# Designing a minibinder against DNA primase from Trueperella

A phenylalanine on a strand, followed directly by a lysine and two arginines, is the most distinctive feature of this site: a greasy aromatic ring beside a run of positive charge. The target is DNA primase from Trueperella, the enzyme that makes the short RNA primers DNA replication needs; the chain shown may be one domain of it.

Target sequence: MRTCGHCGINIEGKRANARYCSTSCRVMGNRRPPPPRAMTRQDRWVLWKPFKRRGGWSKLPIQPDGTPASSTDPGTWVAFAQVRGELRKGFVLGGGIGCIDLDECITDGVIAPWAQEVIDEHVASAVWIEVSPSGTGVHIFTPMGPGSGRVIRDGERKIEIYPPDSGRFICVTGLPLKY

Starting binder, a 71-residue minibinder: DKIKKLKAMEDEFKDYLEIIGYLKETIEAYKKDGWLKEAEEYEKIHKEFKKFVAEFEKKLEKFRKEVEKEQ

A model of the two together, with the target as the first chain:
């Protein structure tokens, strides 16, 4: 699945070399601020490519030269400068930073109340809060202790908690969430 | 323990083999839809991933022999 580099909508119907759904999104995406220094100072960056898997899409981590990357092999991670201009980047969780992933919580620009509560709980301590690649979720990058991840799927809530150094990378869109 | 690690590596290897197939399907889908530059990019990624899996298989075989010697 290909998504607009600014607003995150599906652009599979656009020309093969398109990175944005519109000229407006291209201009905004090209001027997008980097994530905070707490993340960009760490050499924990990868790129990724989507691929089809069992009727859905998954993400294959790669290095800038196209060779495989691994979220458990630091030798395959690069400095932020090497991914700065790329559409599909990822941050390998660690260096004290984990992620709270709120799935399917934004509809027509409106954040679901359950998700707003989680955001409000973390806004004071979060490093970075952004819109996910699909445009319908939220990534909260925040200081976090070690531990097991959690998955909460009850009623309408879809929350996944990924601690640092859990062997996972999280897509970084650079689309700050207004909350 | 080494027996648990061996099982984990064998499970990872099975997943890697599935990913090779999924990458081929992704390439074929891009070709059918006329996304020829994307298909070419994924062909290169597919080739590099197959090299990675081949190296992983060598590591797995070496580790399996080590575990078997200790049994």
């Amino acid at each position: 699945m290909r998504t607009c580099g600014h607003c995150g909508i599906n652009i599979e119907g656009k020309r093969a070399n398109a990175r944005y759904c519109s000229t407006s999104c291209r201009v905004m995406g090209n001027r997008r601020p980097p994530p905070p220094r707490a993340m960009t100072r760490q050499d924990r960056w990868v790129l990724w490519k989507p691929f089809k898997r069992r009727g859905g899409w998954s993400k294959l981590p790669i290095q800038p030269d196209g060779t495989p990357a691994s979220s458990t092999d630091p030798g395959t991670w690069v400095a932020f400068a090497q991914v700065r201009g790329e559409l599909r980047k990822g941050f390998v969780l660690g260096g004290g930073i984990g992620c709270i992933d709120l799935d399917e919580c934004i509809t027509d620009g409106v954040i679901a109340p359950w998700a707003q509560e989680v955001i409000d709980e973390h806004v004071a301590s979060a490093v970075w809060i952004e819109v996910s690649p699909s445009g319908t979720g939220v990534h909260i990058f925040t200081p976090m202790g070690p531990g097991s991840g959690r998955v909460i799927r009850d009623g309408e809530r879809k929350i996944e908690i990924y601690p640092p150094d859990s062997g996972r990378f999280i897509c970084v869109t650079g689309l700050p969430l207004k909350y | 323990d080494k027996i648990k690690k061996l099982k984990a590596m064998e499970d990872e290897f099975k997943d890697y083999l599935e990913i090779i197939g999924y990458l081929k399907e992704t390439i074929e889908a891009y070709k059918k839809d006329g996304w020829l530059k994307e298909a070419e990019e994924y062909e290169k990624i597919h080739k590099e991933f197959k090299k990675f899996v081949a190296e992983f298989e060598k590591k797995l075989e070496k580790f399996r022999k080590e575990v078997e010697k200790e049994q």

That phenylalanine is the target's F51, and its neighbors are K52, R53 and R54. Around them lie the target's K49, P50, W57, L60 and I62, also on strands, and loops that include K14 to N17, G66 to D73, and D165 to G167.

The starting binder meets this surface with two helices and the loop between them. On helix 1, I19, Y22, L23 and T26 touch the target's F51, while D15 and E18 form salt bridges with its R53. On helix 2, E41 pairs with the target's K49, Y42 and I45 lie against that same lysine, and F49 and F52 reach the target's P68.

All the structures and binding verdicts below come from structure prediction; none has been measured. Each step mutates the best design so far, which at first is the starting binder.

## I19M and L23Y

**Problem:** Describe the change in predicted affinity resulting from I19M together with L23Y.

**Solution:** Predicted affinity falls sharply, and the best design so far stays as it is. Both residues sit on helix 1, where I19 touches the target's F51 and L23 touches its F51 and L60. With M19 and Y23 in place, the prediction no longer settles on a reliable placement, so there are no new contacts to read. The two mutations come together, and nothing here says which one does the damage.

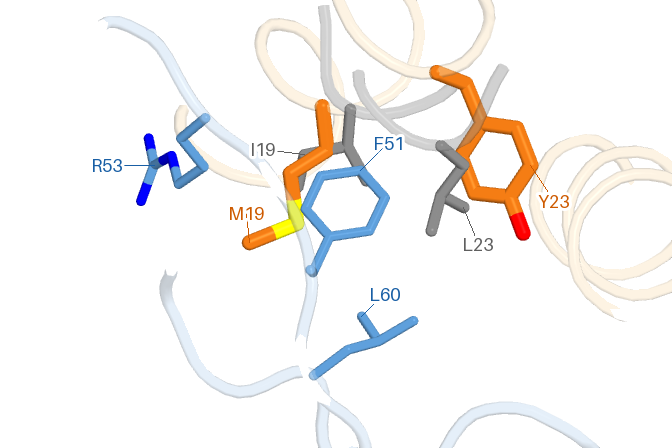
Close-up of I19M and L23Y near the target's F51, R53 and L60, with the old side chains gray, the new ones orange and the target's residues blue. Each close-up shows one of several predicted models, with close polar atoms joined by dashes; the text counts only contacts that most of the models share.

## E38Q

**Problem:** State how the E38Q substitution alters the interaction between the binder and the target.

**Solution:** The interaction is diminished, by prediction, and E38 stays. This residue sits on helix 2 and lies against the target's A16. Q38 keeps that contact and even adds a hydrogen bond to the backbone of A16. The mutation removes a negative charge, but the contacts show no partner that the charge loses. They do not explain the result, which is a useful warning that an extra hydrogen bond need not mean a better predicted binder.

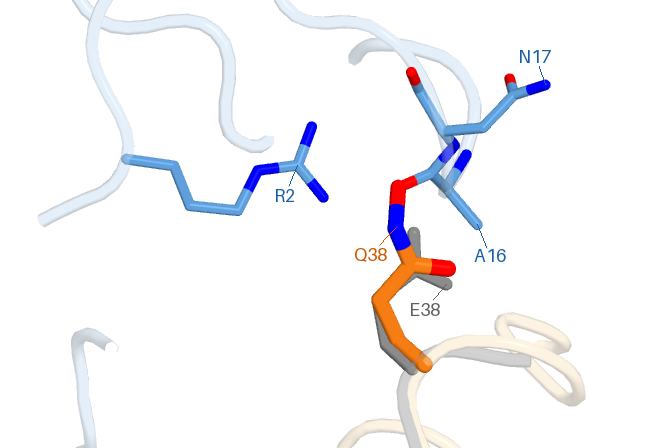
Close-up of E38Q near the target's R2, A16 and N17.

## I19L and I45Q

**Problem:** Say whether I19L together with I45Q raises binding.

**Solution:** It doesn't; predicted binding drops by a large margin, and neither mutation is kept. I19, on helix 1, touches the target's F51, while I45, on helix 2, lies along the target's K49. The modelled complex with L19 and Q45 has no dependable placement. I45Q puts a polar group where a nonpolar one was, which may contribute, but I19L changes at the same time and the step cannot separate them.

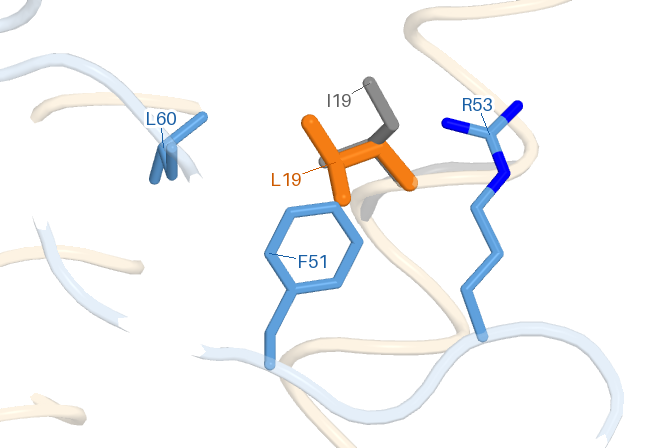
Close-up of I19L, laid onto the earlier design's pose, near the target's F51, R53 and L60.

## Y22S and F49Y

**Problem:** Tell me plainly whether Y22S together with F49Y helps or harms the binder's binding.

**Solution:** Neither, really: the prediction is about level, and the best design so far is unchanged. On helix 1, Y22 spreads over the target's F51, K52, R53 and R54; the much smaller S22 keeps only F51 and R53. On helix 2, Y49 holds the same two target residues as F49, L60 and P68. Keeping an aromatic ring at 49 probably preserves that contact. Since the mutations arrive as a pair, a small loss at one could be hidden by a small gain at the other.

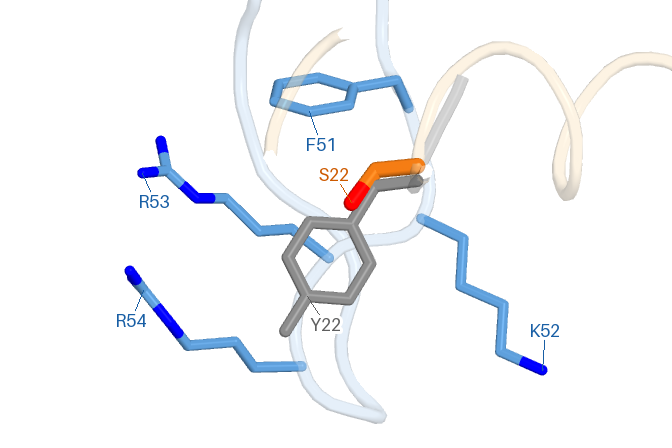
Close-up of Y22S near the target's F51, K52, R53 and R54.

## Y42F

**Problem:** Describe the change in predicted affinity resulting from Y42F.

**Solution:** Predicted affinity holds roughly steady, and Y42 remains. On helix 2, Y42 lies against the target's K49 and P50 and hydrogen-bonds to the backbone of P50. F42 has no hydroxyl, so that bond goes, and the ring now rests on the target's F51. Elsewhere, the binder's Y30 picks up a hydrogen bond to the backbone of P50, while L23 loses its contact with the target's L60. The replacement bond from Y30 may offset the one that is lost.

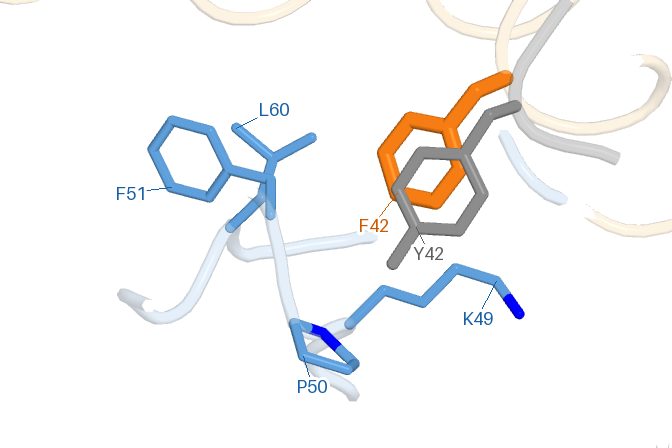
Close-up of Y42F near the target's K49, P50, F51 and L60.

## E48I and K62A

**Problem:** State how the E48I and K62A substitutions, made together, alter the interaction between the binder and the target.

**Solution:** The interaction is enhanced, by prediction, and both mutations are carried forward in a new best design so far. E48 sits on helix 2 at the margin of the target's G66, T67 and P68, with little real contact. I48 settles against P68, a nonpolar match for a nonpolar residue. K62, farther along the helix, has no steady contact before or after its change. At the far end of the interface, the binder's M9 gains the target's T72, and E12 gains T72 and a hydrogen bond to the backbone of S71. I48 has the clearer contact, but the pair is never split, so the credit stays shared.

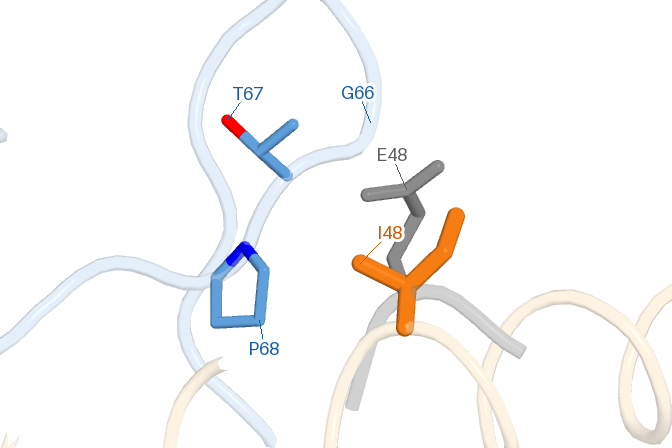
Close-up of E48I near the target's G66, T67 and P68.

## E12G

**Problem:** Say whether E12G raises binding.

**Solution:** It doesn't; it lowers predicted binding by a wide margin, and E12 stays. In the best design so far, this helix 1 residue hydrogen-bonds to the target's S70 and T72 and to the backbone of S71. G12 has no side chain to do any of this and makes no steady contact. The whole placement shifts: M9 loses T72, and D15 and E18 lose their salt bridges with R53, while T26 gains W57 and I48 gains G66. Losing the hydrogen bonds to the loop is the likely start of the trouble.

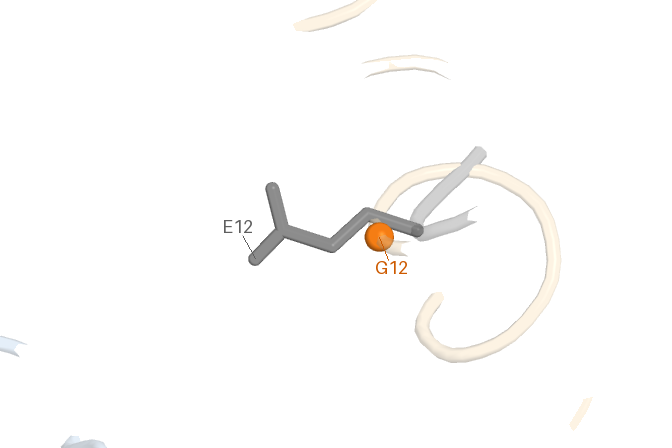
Close-up of E12G, with the old binder laid onto the new pose; no target residue is close enough to be drawn.

## E41R

**Problem:** Tell me plainly whether E41R helps or harms the binder's binding.

**Solution:** Harms, and severely, according to the prediction; E41 is retained. On helix 2, E41 forms a salt bridge with the target's K49. R41 reverses the charge, setting positive against positive, and the modelled complex loses any trustworthy placement. Repulsion between like charges is a reasonable inference, though without a reliable pose it cannot be checked against contacts.

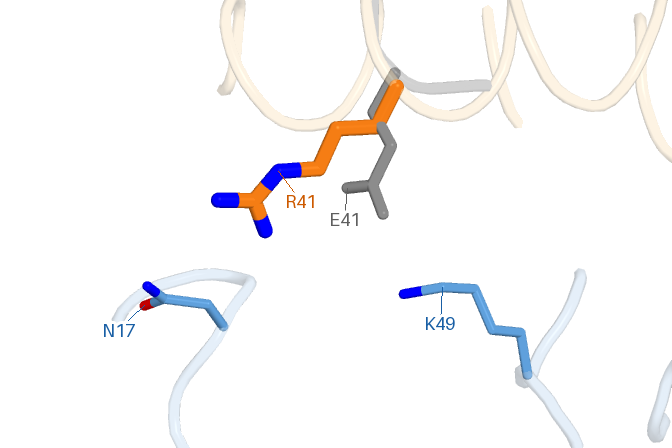
Close-up of E41R near the target's N17 and K49.

## E12K

**Problem:** Describe the change in predicted affinity resulting from E12K.

**Solution:** Predicted affinity falls, though less drastically than with G12, and E12 stays again. K12 gives up the hydrogen bonds to the target's S70, T72 and the backbone of S71, and takes a salt bridge with the target's D73 instead. The placement shifts much as it does with glycine: M9 loses T72, and D15 and E18 lose R53. One new salt bridge apparently does not make up for the lost hydrogen bonds and the moved helix.

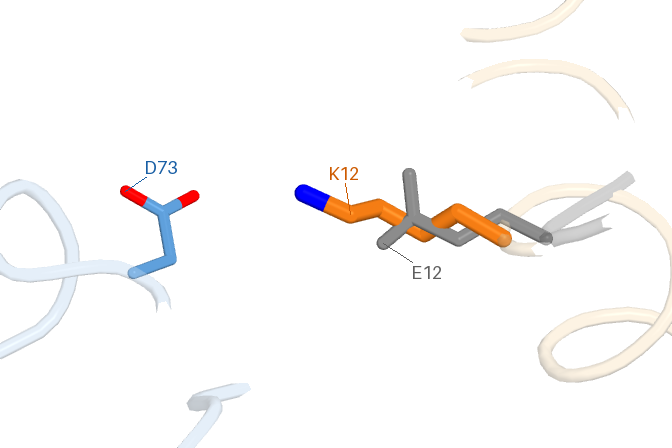
Close-up of E12K, with the old binder laid onto the new pose, near the target's D73.

## F49D

**Problem:** State how the F49D substitution alters the interaction between the binder and the target.

**Solution:** The interaction is greatly diminished, by prediction, and F49 is kept. This helix 2 ring sits against the target's L60 and P68, both nonpolar. D49 is small and charged, and the prediction finds no placement worth relying on. Putting a charge where the target offers a greasy surface is the probable cause. The aromatic Y49, tried earlier alongside Y22S, comes with no such collapse.

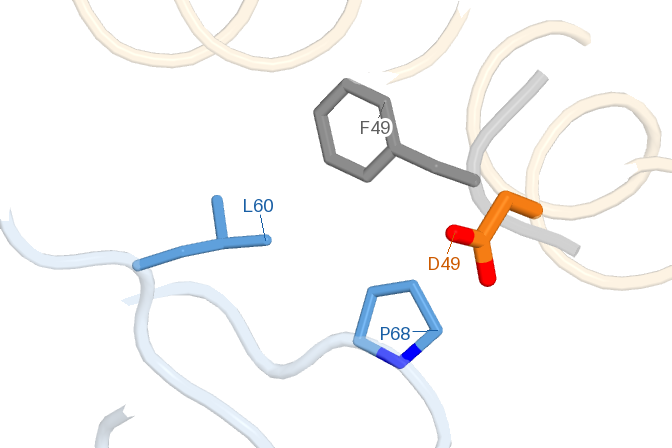
Close-up of F49D near the target's L60 and P68.

## F52A

**Problem:** Say whether F52A raises binding.

**Solution:** It doesn't; predicted binding falls a long way, and F52 remains. From helix 2, F52 lies on the target's P68. A52 still touches P68, but with far less side chain, and the binder moves. Y16 comes onto P68 and T26 onto W57, while M9 loses T72 and E12 loses its hydrogen bonds to S70 and the backbone of S71. The large ring seems to help hold the binder in place, not merely to fill a contact.

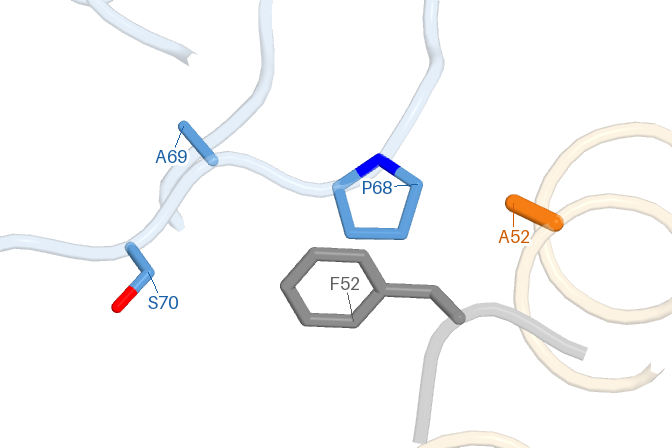
Close-up of F52A near the target's P68, A69 and S70.

## I45F

**Problem:** Tell me plainly whether I45F helps or harms the binder's binding.

**Solution:** Helps, by prediction, and F45 is carried forward in a new best design so far. On helix 2, I45 touches only the target's K49. F45 keeps K49 and adds L60, I62 and P68. This is a single mutation, so the gain is its own. A larger nonpolar side chain most likely covers more of the greasy patch these residues form.

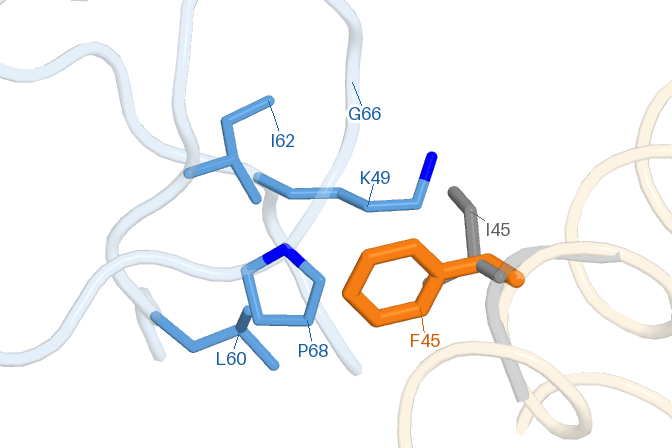
Close-up of I45F near the target's K49, L60, I62, G66 and P68.

## A8N

**Problem:** Describe the change in predicted affinity resulting from A8N.

**Solution:** Predicted affinity rises, and N8 joins the best design so far. Near the start of helix 1, A8 only grazes the target's T72, S166 and G167. N8 hydrogen-bonds to the backbone of D165 and lies against G167, while the binder's K4 gains a salt bridge with D165. A polar side chain can use the loop's exposed backbone in a way alanine cannot, which probably accounts for the gain.

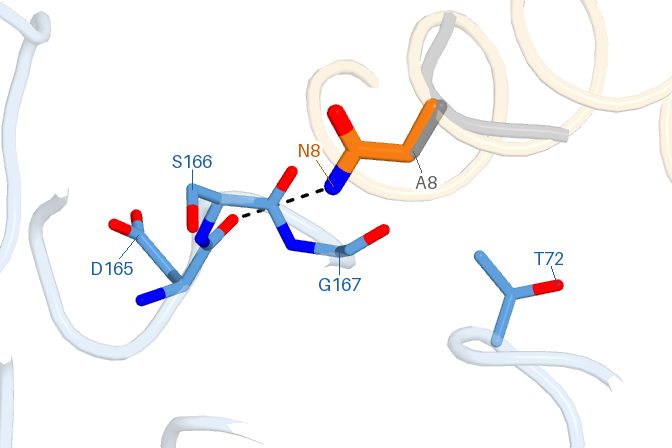
Close-up of A8N near the target's T72, D165, S166 and G167.

## Y22A and L23F

**Problem:** State how the Y22A and L23F substitutions, made together, alter the interaction between the binder and the target.

**Solution:** They leave the interaction about as it was, by prediction, and neither is kept. On helix 1, A22 still touches the target's F51 and R53 but gives up R54. F23 makes firm contact with F51 and L60, which L23 only grazes in this design. Elsewhere, Y42 and T26 gain contacts around F51 and K52, while E18 loses its salt bridge with R53, Y30 loses W57 and W35 loses R15. Gains and losses may roughly cancel.

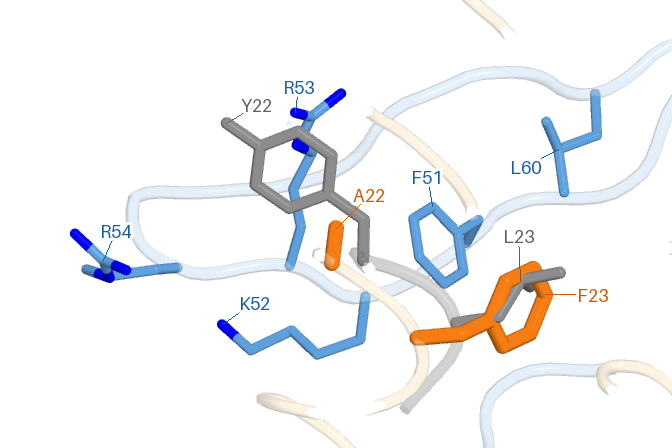
Close-up of Y22A and L23F near the target's F51, K52, R53, R54 and L60.

## L23F and K65A

**Problem:** Say whether L23F together with K65A raises binding.

**Solution:** It doesn't; predicted binding goes down, and L23 and K65 both stay. F23 rests on the target's F51. K65, late in helix 2, has no steady contact either way. F52 gains S70 and W35 loses R15. These modest changes do not clearly explain the drop, and because the mutations are paired, it cannot be pinned on F23.

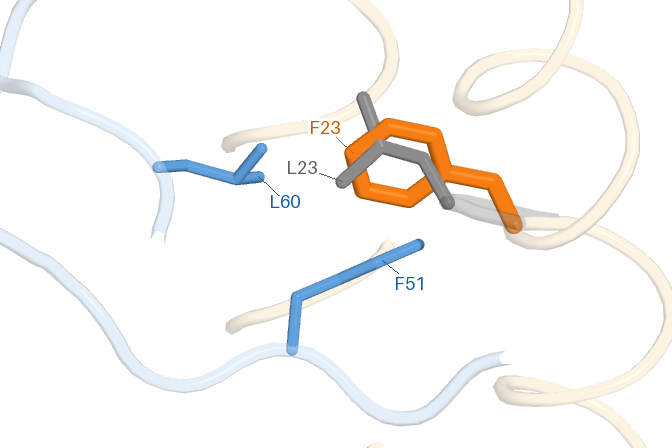
Close-up of L23F near the target's F51 and L60.

## K5L

**Problem:** Tell me plainly whether K5L helps or harms the binder's binding.

**Solution:** Neither, really; the prediction is about even, and K5 stays. This helix 1 residue has only a glancing contact with the target's T72. L5 makes that contact firmer, yet one more touch at the rim appears to count for little.

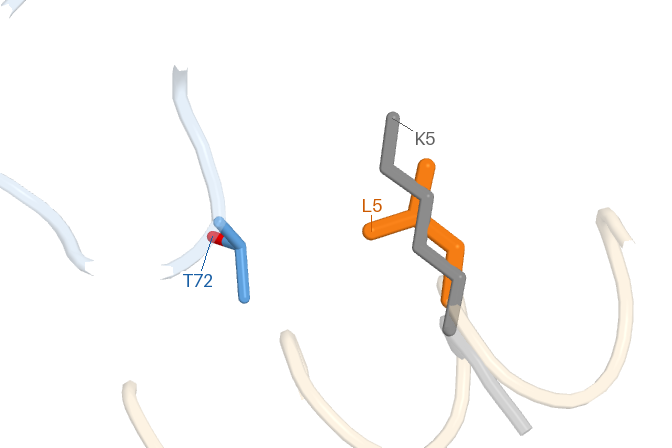
Close-up of K5L near the target's T72.

## K5E

**Problem:** Describe the change in predicted affinity resulting from K5E.

**Solution:** Predicted affinity holds about steady, and the best design so far is unchanged. E5 loses even the slight touch on T72, while F52 gains the target's S70. Reversing the charge at position 5 matters little, probably because K5 has no charged partner on the target to lose.

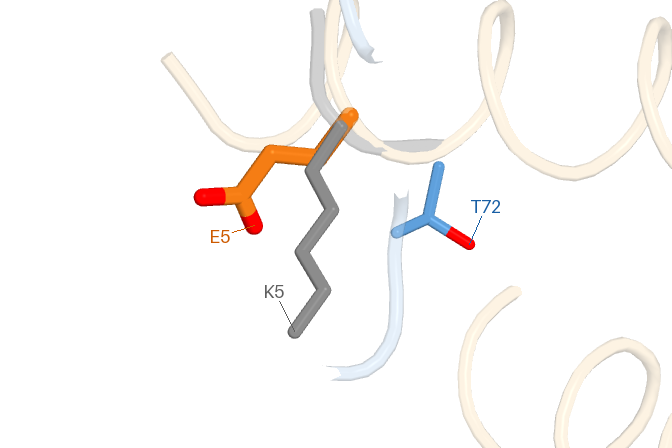
Close-up of K5E near the target's T72.

## The final design

The overall best carries A8N, I45F, E48I and K62A, and is predicted to bind far better than the starting binder, with a confident modelled interface.

Final binder: DKIKKLKNMEDEFKDYLEIIGYLKETIEAYKKDGWLKEAEEYEKFHKIFKKFVAEFEKKLEAFRKEVEKEQ

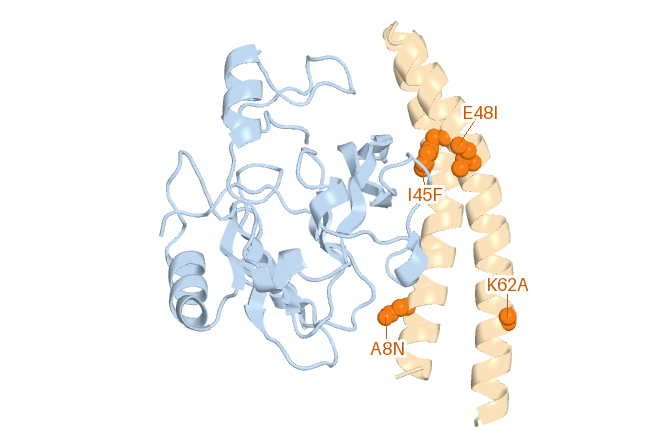
The whole final complex, with the target pale blue, the binder pale orange, and the side chains that differ from the start shown as orange spheres.

## What this target wants from a binder

The predictions favor a nonpolar, partly aromatic face on helix 2 against the target's L60, I62 and P68. Position 45 favors phenylalanine over isoleucine. Position 49 favors an aromatic ring and rejects aspartate. Position 52 needs more bulk than alanine provides. Isoleucine at 48 suits P68, though its benefit is never separated from K62A.

Charge should complement the target's basic strand. E41 faces K49, and arginine there is strongly disfavored. E18 pairs with R53 in the final design. E38 is also best kept, for reasons the contacts do not show.

At the loops, the predictions favor hydrogen-bonding side chains: glutamate at 12 for S70 to T72, where glycine and lysine both do worse, and asparagine at 8 for the backbone of D165, with K4 pairing with D165 itself.

Around F51, the lessons are less certain. I19 and L23 are safest left alone, but every mutation tried there comes with a partner. Position 22 tolerates smaller residues in paired tests, position 42 accepts phenylalanine in place of tyrosine, and position 5 has little influence.

Above all, the predictions advise against putting charge on the greasy patch, placing positive charge opposite K49, or stripping away the side chains that hold the binder in place.